Editing a nanobody against a Bacillaceae tail terminator

A tyrosine stands out from a strand of this Bacillaceae tail terminator protein, with a charged helix on one side and a loop of mixed charge on the other. This is the surface our nanobody faces.

Target sequence: MRIKDLVDFIESLYSFPYFYNKFPREHAPDECAAVRLTGGFPVEQWLGKRQPSFQILVRGLKDVDDPDSITKCEEKAFSIHSLLTNRRDFKIGTESVVVIRAMNSVPIYIGDDDAGRPIYSMNFDVVIRPNLKEE

Starting nanobody: EVQLVESGGGLVQAGGSLRLSCAASGFTFSDYSMDWYRQAPGKQRVVVASIYTRGYTYYSNSVKGRFTISRDNAKNTVYLQMNSLKPEDTAVYYCAADNRDGPTGGDTYYWGQGTQVTVSS

Predicted complex (target, then binder):
């Protein structure tokens, strides 16, 4: 599962500024999301079963710019979380996905960054269908 | 070999418009953020506009509302539409490519050679 295909899929469900791996450099939007692969279960003897994991971080406006920023950031995080949780039988790029499962029942507020922007974290586990060999 | 080739510069009267183009080759264009910088005589090179790999745009306050950055990944080209030009926009304009915010990350940065824009009063 490639990070670009994952982000394309997430954006197709919830339109928002997405960035790969980390929050962007200076001059990017305050309100944005970062998506990163976090590994998953080992790819061993499970008959080609793959279970990658990923994290979404959702960032809000600076607290000085909006006193309701934490609440608004939470609402966006919950919207993304509900759209992904227990989604079944679809594709991410060329990968056939059995299910996406949330690691937590709700998005988690993990604090503010140095600029006073709130950050919510979500972690997901993905079950990918084994590839079939062609003849 | 990586190349960034700017074009579209020239002499224009105040209030006029120009469209700059930057043709890129030698790298995966869609994985790079593209920037326009400018350098006025005796000044430091400063960012004017940026377009990120996923299409988000940034503009400096001095050009916001007058300049529009866009990209065509099929043509490996980034554009800067400059409207309502002012004498203070006179500078050499540079195209730059940056993969720090790309899907693989990195610290690669490429520069073009620049194109002159001169705005007369």
């Amino acid at each position: 599962m490639r990070i670009k295909d994952l982000v394309d899929f997430i954006e197709s469900l919830y339109s928002f500024p997405y960035f790969y791996n980390k929050f962007p450099r200076e001059h990017a939007p305050d309100e944005c999301a970062a998506v990163r692969l976090t590994g998953g279960f080992p790819v061993e003897q499970w008959l080609g079963k793959r279970q990658p994991s990923f994290q979404i971080l959702v960032r809000g406006l600076k607290d000085v710019d909006d006193p309701d920023s934490i609440t608004k950031c939470e609402e966006k995080a919950f919207s993304i979380h509900s759209l992904l949780t227990n989604r079944r039988d679809f594709k991410i790029g060329t990968e056939s996905v059995v299910v996406i499962r949330a690691m937590n029942s709700v998005p988690i507020y993990i604090g503010d960054d140095d600029a006073g922007r709130p950050i919510y974290s979500m972690n997901f586990d993905v079950v990918i269908r084994p590839n079939l060999k062609e003849e | 070999e990586v190349q960034l080739v700017e074009s579209g510069g020239g002499l224009v009267q105040a209030g006029g418009s120009l469209r700059l183009s930057c043709a890129a080759s030698g790298f995966t264009f869609s994985d790079y953020s593209m920037d326009w910088y400018r350098q006025a005589p005796g000044k430091q090179r400063v960012v004017v506009a940026s377009i990120y790999t996923r299409g988000y745009t940034y503009y400096s306050n001095s050009v916001k509302g007058r300049f529009t950055i866009s990209r065509d990944n099929a043509k490996n080209t980034v554009y800067l539409q400059m409207n309502s030009l002012k004498p203070e926009d006179t500078a050499v304009y540079y195209c730059a490519a940056d993969n720090r915010d790309g899907p693989t990350g990195g610290d690669t940065y490429y520069w073009g050679q620049g194109t002159q824009v001169t705005v007369s009063s």

All structures and outcomes here are computed, and none has been checked by experiment. Numbering runs sequentially along each chain, not by an antibody scheme.

The tyrosine is target Y20. The binder's R54 lies against it and pairs with target D8 and E11 on the helix. Binder D31 pairs with target K4, and binder D35 and D98 with target R25 in the loop.

1. R100D/D101I changes two CDR3 residues that only graze the target, the first at K22 and R25, the second at Y20. The modelled interface is plausibly less stable, so the starting design remains the current lead. I101 gains contact with target K4, Y20 and N21, but binder P103 loses Y20 and N21, so the variant may largely trade one set of contacts for another.

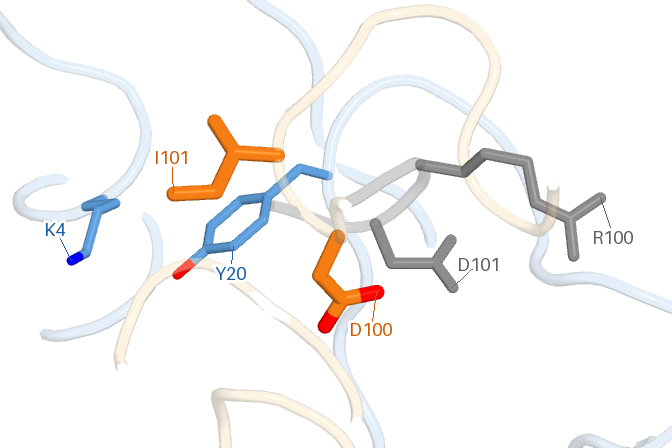
D101I and R100D near target K4 and Y20, the old binder laid onto the new pose, with old side chains gray, new ones orange and target residues blue. Here and below, any dashes link polar atoms that lie close in one sampled model; the discussion ignores those that don't recur across predictions.

2. D31G/D35Y replaces the CDR1 aspartates that form salt bridges with target K4 and R25. Predicted affinity falls relative to the current lead. Neither new residue holds a steady contact, and gains at binder V47 and Y56 apparently cannot repay the lost charge pairs.

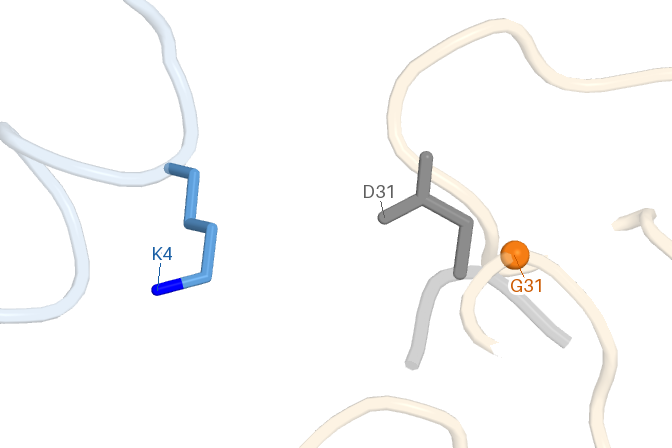
D31G beside target K4.

3. Y52F/R100F edits a CDR2 tyrosine resting on target F19, R25 and A28, and the arginine skimming target K22 and R25. The pair is predicted to strengthen the association and becomes the current lead. F52 sits against target F19, H27 and A28, while F100 covers target K22, P24 and R25. A ring probably suits the proline and the aliphatic stems of those basic residues better than another positive charge, though either edit could be responsible.

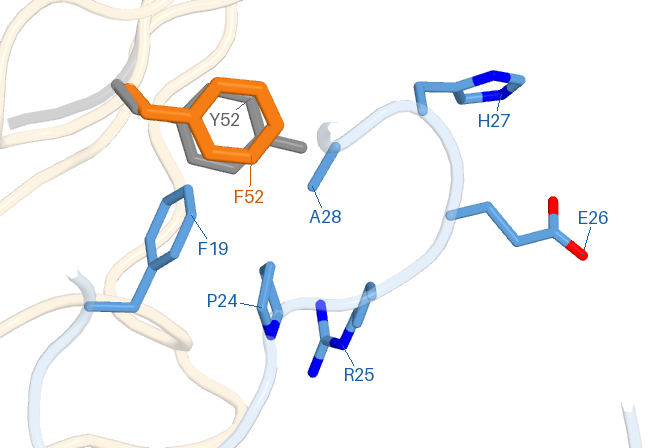
Y52F among target F19, R25, H27 and A28.

4. F52L/Y109P alters the ring lying on target F19, H27 and A28, and a CDR3 tyrosine that brushes target R25. The result is a large predicted loss of affinity. L52 keeps target F19 and A28 but loses H27, and P109 has no lasting contact. Leucine may fill the site less well, or proline may distort the base of CDR3.

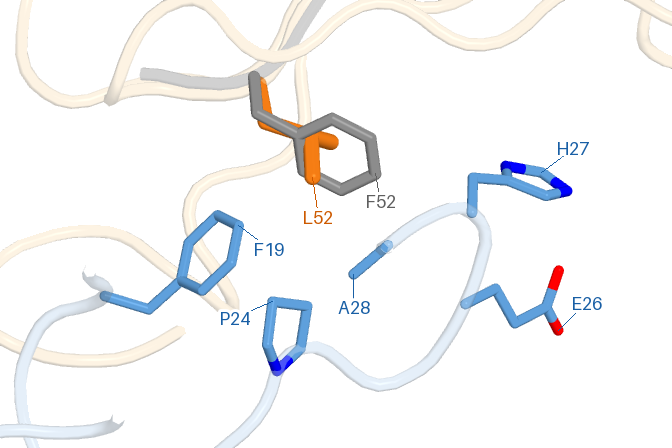
F52L near target F19, H27 and A28.

5. R54M/Y56R changes the CDR2 arginine that engages target V7, D8, E11, Y18 and Y20, and a tyrosine at the edge of target F19. With these edits, binding is expected to weaken greatly. The binder can no longer be placed reliably. Methionine keeps much of arginine's length but cannot form its salt bridges, a likely cost, although Y56R may contribute.

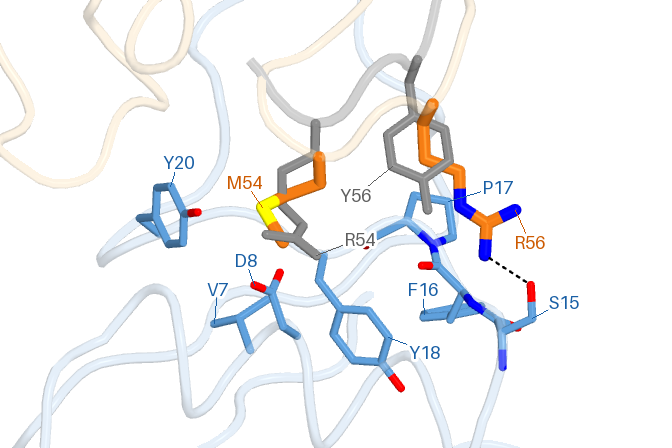
R54M and Y56R near target V7, D8, Y18 and Y20.

6. T53R/Y56G/D101E/D107S spans CDR2 and CDR3. The first three positions lightly touch the target's F19 and Y20 patch, while D107 pairs with target R25. The computed interface is plausibly far less stable. With no dependable pose the cause is unclear, but crowding at position 53 and the lost salt bridge are candidates.

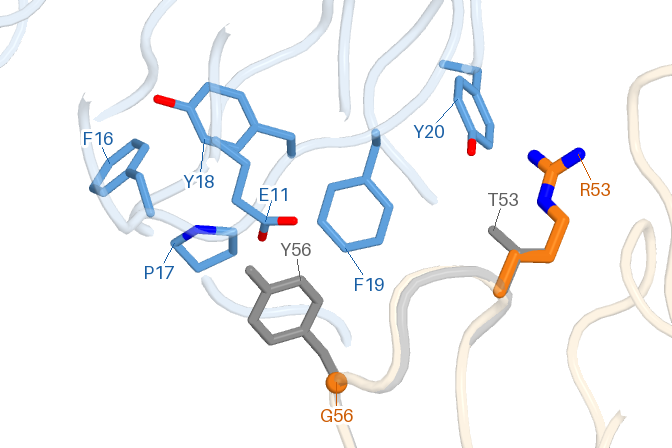
Y56G and T53R laid onto the earlier pose, near target Y18, F19 and Y20.

7. T53V/F100W/D101E/G102F enlarges the ring over target K22, P24 and R25, and changes three residues with only glancing contacts along target F19 to N21. Predicted affinity rises, and all four edits are carried forward. V53, E101 and F102 now surround target Y20, with F102 also reaching target I3 and K4. E101 hydrogen-bonds to the backbone of target Y20, and W100 to that of target F23. Fuller burial of Y20 is a reasonable explanation, but no single edit can be credited.

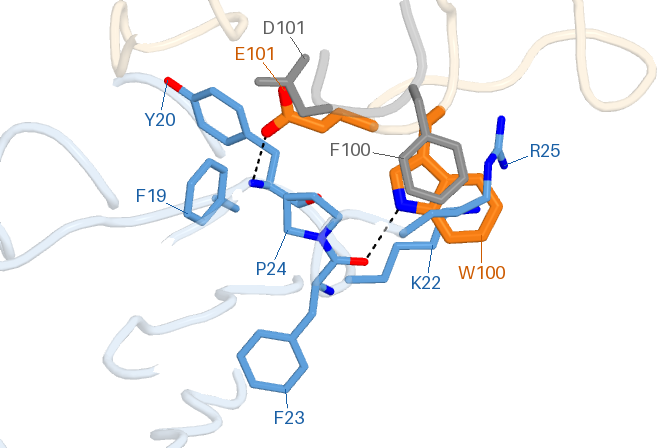
F100W and D101E with target F19, Y20 and K22 through R25.

8. D98Q/Y109R replaces a CDR3 aspartate paired with target R25 and a tyrosine that now has no steady contact. The modelled association strengthens, making this the current lead. Q98 gives up the salt bridge, while R109 forms one with target E26, which binder W100 now also touches. Since binder D107 still pairs with R25, the benefit may come from matching both charges of the loop.

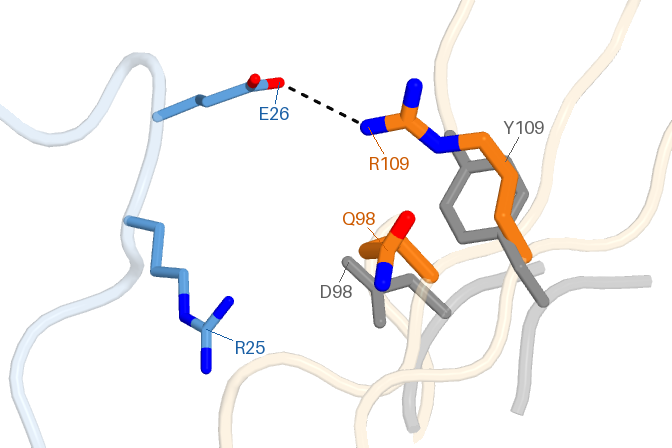
Y109R and D98Q beside target R25 and E26.

9. R54G/Y58F removes the side chain bridging to target D8 and E11, and takes the hydroxyl off a CDR2 tyrosine lying against target H27. A large loss of affinity is predicted. No trustworthy pose emerges. Losing the whole arginine seems a likelier cause than losing a hydroxyl, though the two are not separated.

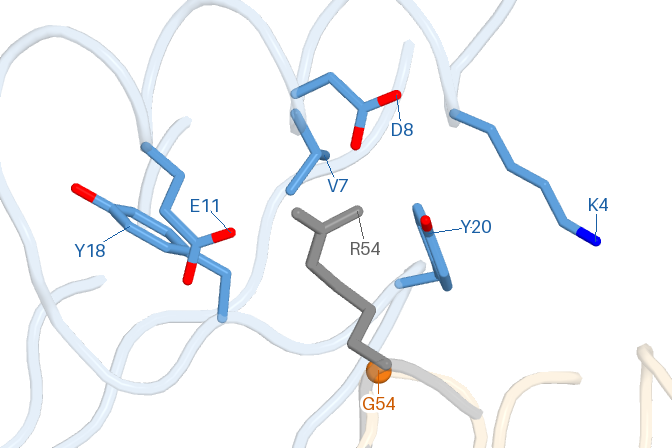
R54G laid onto the earlier pose, near target D8, E11, Y18 and Y20.

10. V53T/W100Y/E101D/G106D edits the valine on target Y20, the tryptophan across target P24 to E26, the glutamate along target F19 to N21, and a CDR3 glycine with no steady partner. Binding is expected to weaken sharply. T53 only skims Y20, Y100 retains just P24, and D101 loses F19 and the hydrogen bond to the Y20 backbone. D106 finds no partner. Conservative as the first three edits look, their losses of reach and nonpolar surface probably add up.

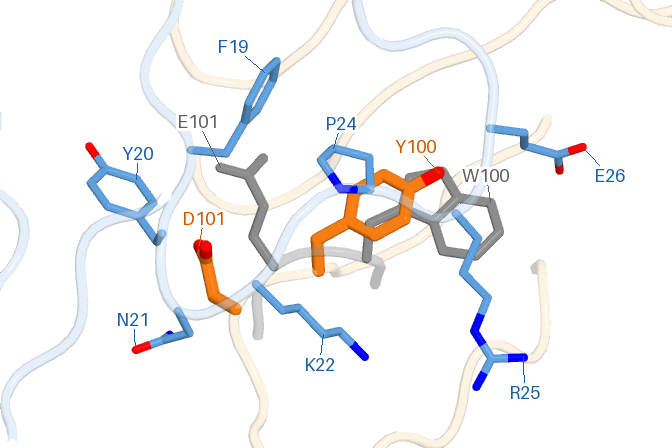
W100Y and E101D with target F19, Y20, P24, R25 and E26.

11. D31L/R54F puts hydrophobic residues where the binder pairs with target K4, D8 and E11. The modelled interface is plausibly much less stable. The binder's placement becomes uncertain, presumably because neither new side chain can answer the charges on the helix.

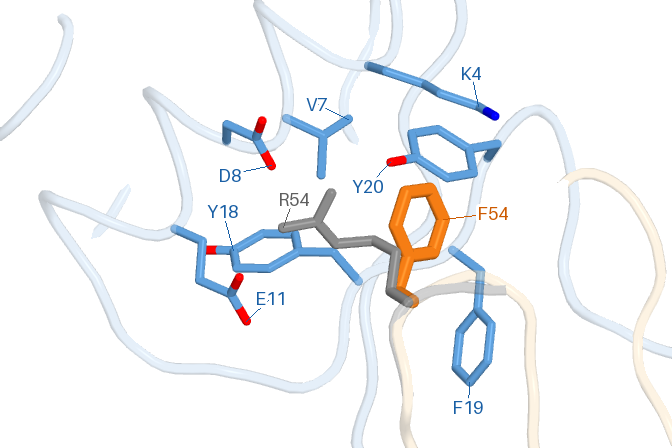
R54F laid onto the earlier pose, near target K4, D8, E11 and Y20.

12. R54Y/Y58T changes the arginine between the target's helix and strand, and the ring on target H27. Predicted affinity falls steeply. There is no reliable geometry to inspect, but tyrosine's hydroxyl is probably a poor substitute for a positive charge, and threonine offers H27 less surface.

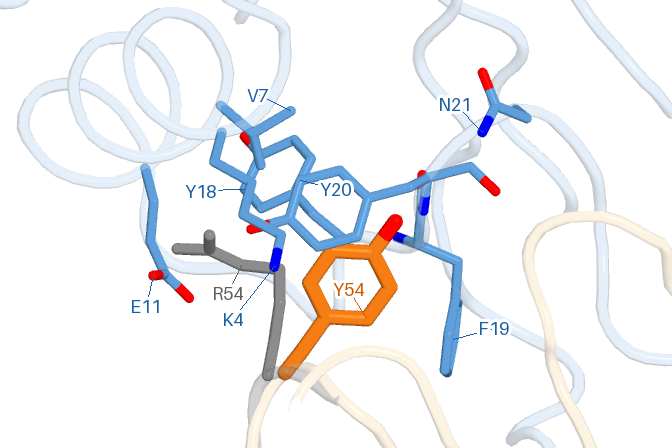
R54Y laid onto the earlier pose, near target V7, E11, Y18 and Y20.

13. R54S/Y58Q puts neutral polar residues at the same positions, which face the target's helix acids and H27. The association is predicted to weaken greatly. The complex is again poorly defined. Serine is likely too short to span arginine's partners, and glutamine lacks a ring to lay against the histidine.

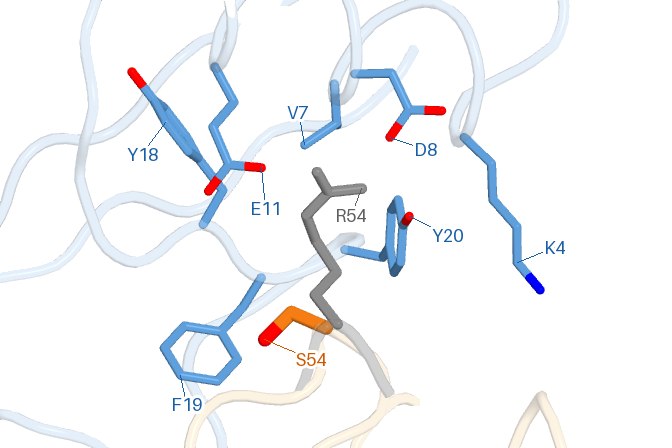
R54S laid onto the earlier pose, near target D8, E11 and Y20.

14. S30N/F52T changes a CDR1 serine at the fringe of target K4, and the phenylalanine nestled among target F19, P24, H27 and A28. The variant brings a large predicted affinity loss. No convincing pose remains. Together with the variant carrying F52L, this suggests that position 52 needs a ring, though both variants include a second edit.

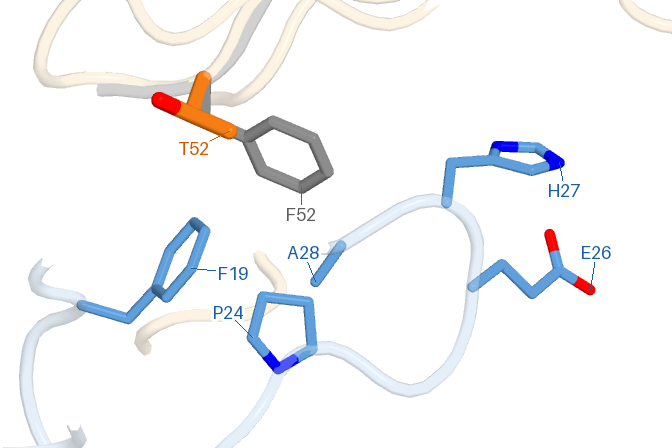
F52T laid onto the earlier pose, among target F19, P24, H27 and A28.

15. R54S/P103R replaces the arginine paired with target D8 and E11, and a CDR3 proline resting on target K22. Binding is expected to become far weaker. The binder has no well-defined position. An arginine added in CDR3 apparently cannot stand in for R54, and it may be repelled by target K22.

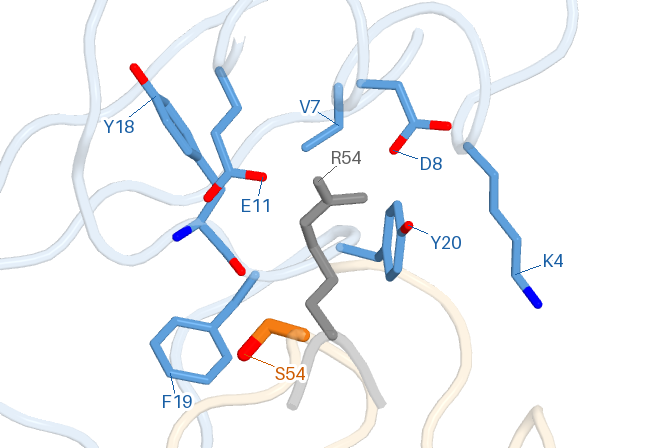
R54S laid onto the earlier pose, with target V7, D8, E11 and Y18.

16. V53R/W100D puts charges in place of the valine on target Y20 and the tryptophan on target P24, R25 and E26. The computed interface is plausibly far less stable. The pose is too uncertain to yield contacts. Aspartate cannot supply an indole's broad face, and arginine may be too bulky at position 53.

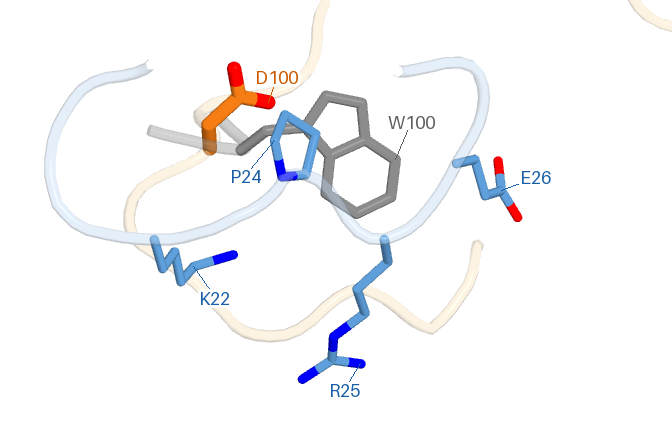
W100D laid onto the earlier pose, near target K22, P24, R25 and E26.

17. V53L/P103T edits the valine against target Y20 and the proline against target K22. Predicted affinity drops far below that of the current lead. L53 still meets Y20, but T103 hardly reaches K22. The binder also loses D31's salt bridge to target K4, W100's backbone hydrogen bond to target K22 and E101's contact with target F19. Extra bulk or a looser CDR3 may shift the whole fit.

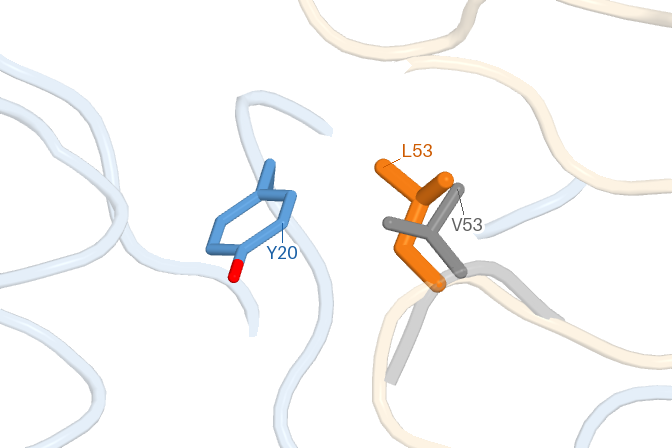
V53L beside target Y20.

The best design is variant 8, which carries Y52F/T53V/D98Q/R100W/D101E/G102F/Y109R. It is predicted to bind far better than the starting nanobody, and its interface is modelled with confidence.

Final sequence: EVQLVESGGGLVQAGGSLRLSCAASGFTFSDYSMDWYRQAPGKQRVVVASIFVRGYTYYSNSVKGRFTISRDNAKNTVYLQMNSLKPEDTAVYYCAAQNWEFPTGGDTRYWGQGTQVTVSS

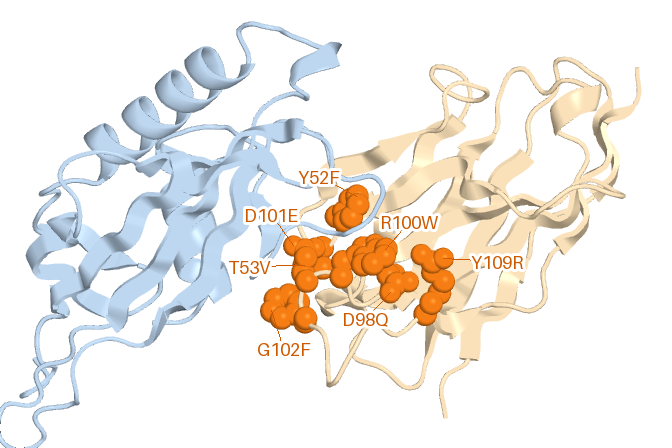
The final complex, with the target pale blue, the binder pale orange and side chains that differ from the start as orange spheres.

The predictions favor, most consistently, an arginine at binder position 54, long enough to lie along target V7, Y18 and Y20 and charged to meet D8 and E11. Every variant replacing it fares far worse, although each also carries another edit. Around target Y20 they favor a compact valine at 53, a glutamate at 101 that reaches the backbone, and a phenylalanine at 102. Over the target loop they favor aromatic faces, supplied by binder F52, Y58 and W100, with P103 alongside. Binder D31, D107 and R109 complete the interface by pairing with target K4, R25 and E26, respectively.

The predictions argue against removing the charges that face the helix, shrinking the rings at 52 and 100, putting an acid at 100, or lengthening the side chain at 53. Because the edits come in groups, these preferences are best read as features of a combination.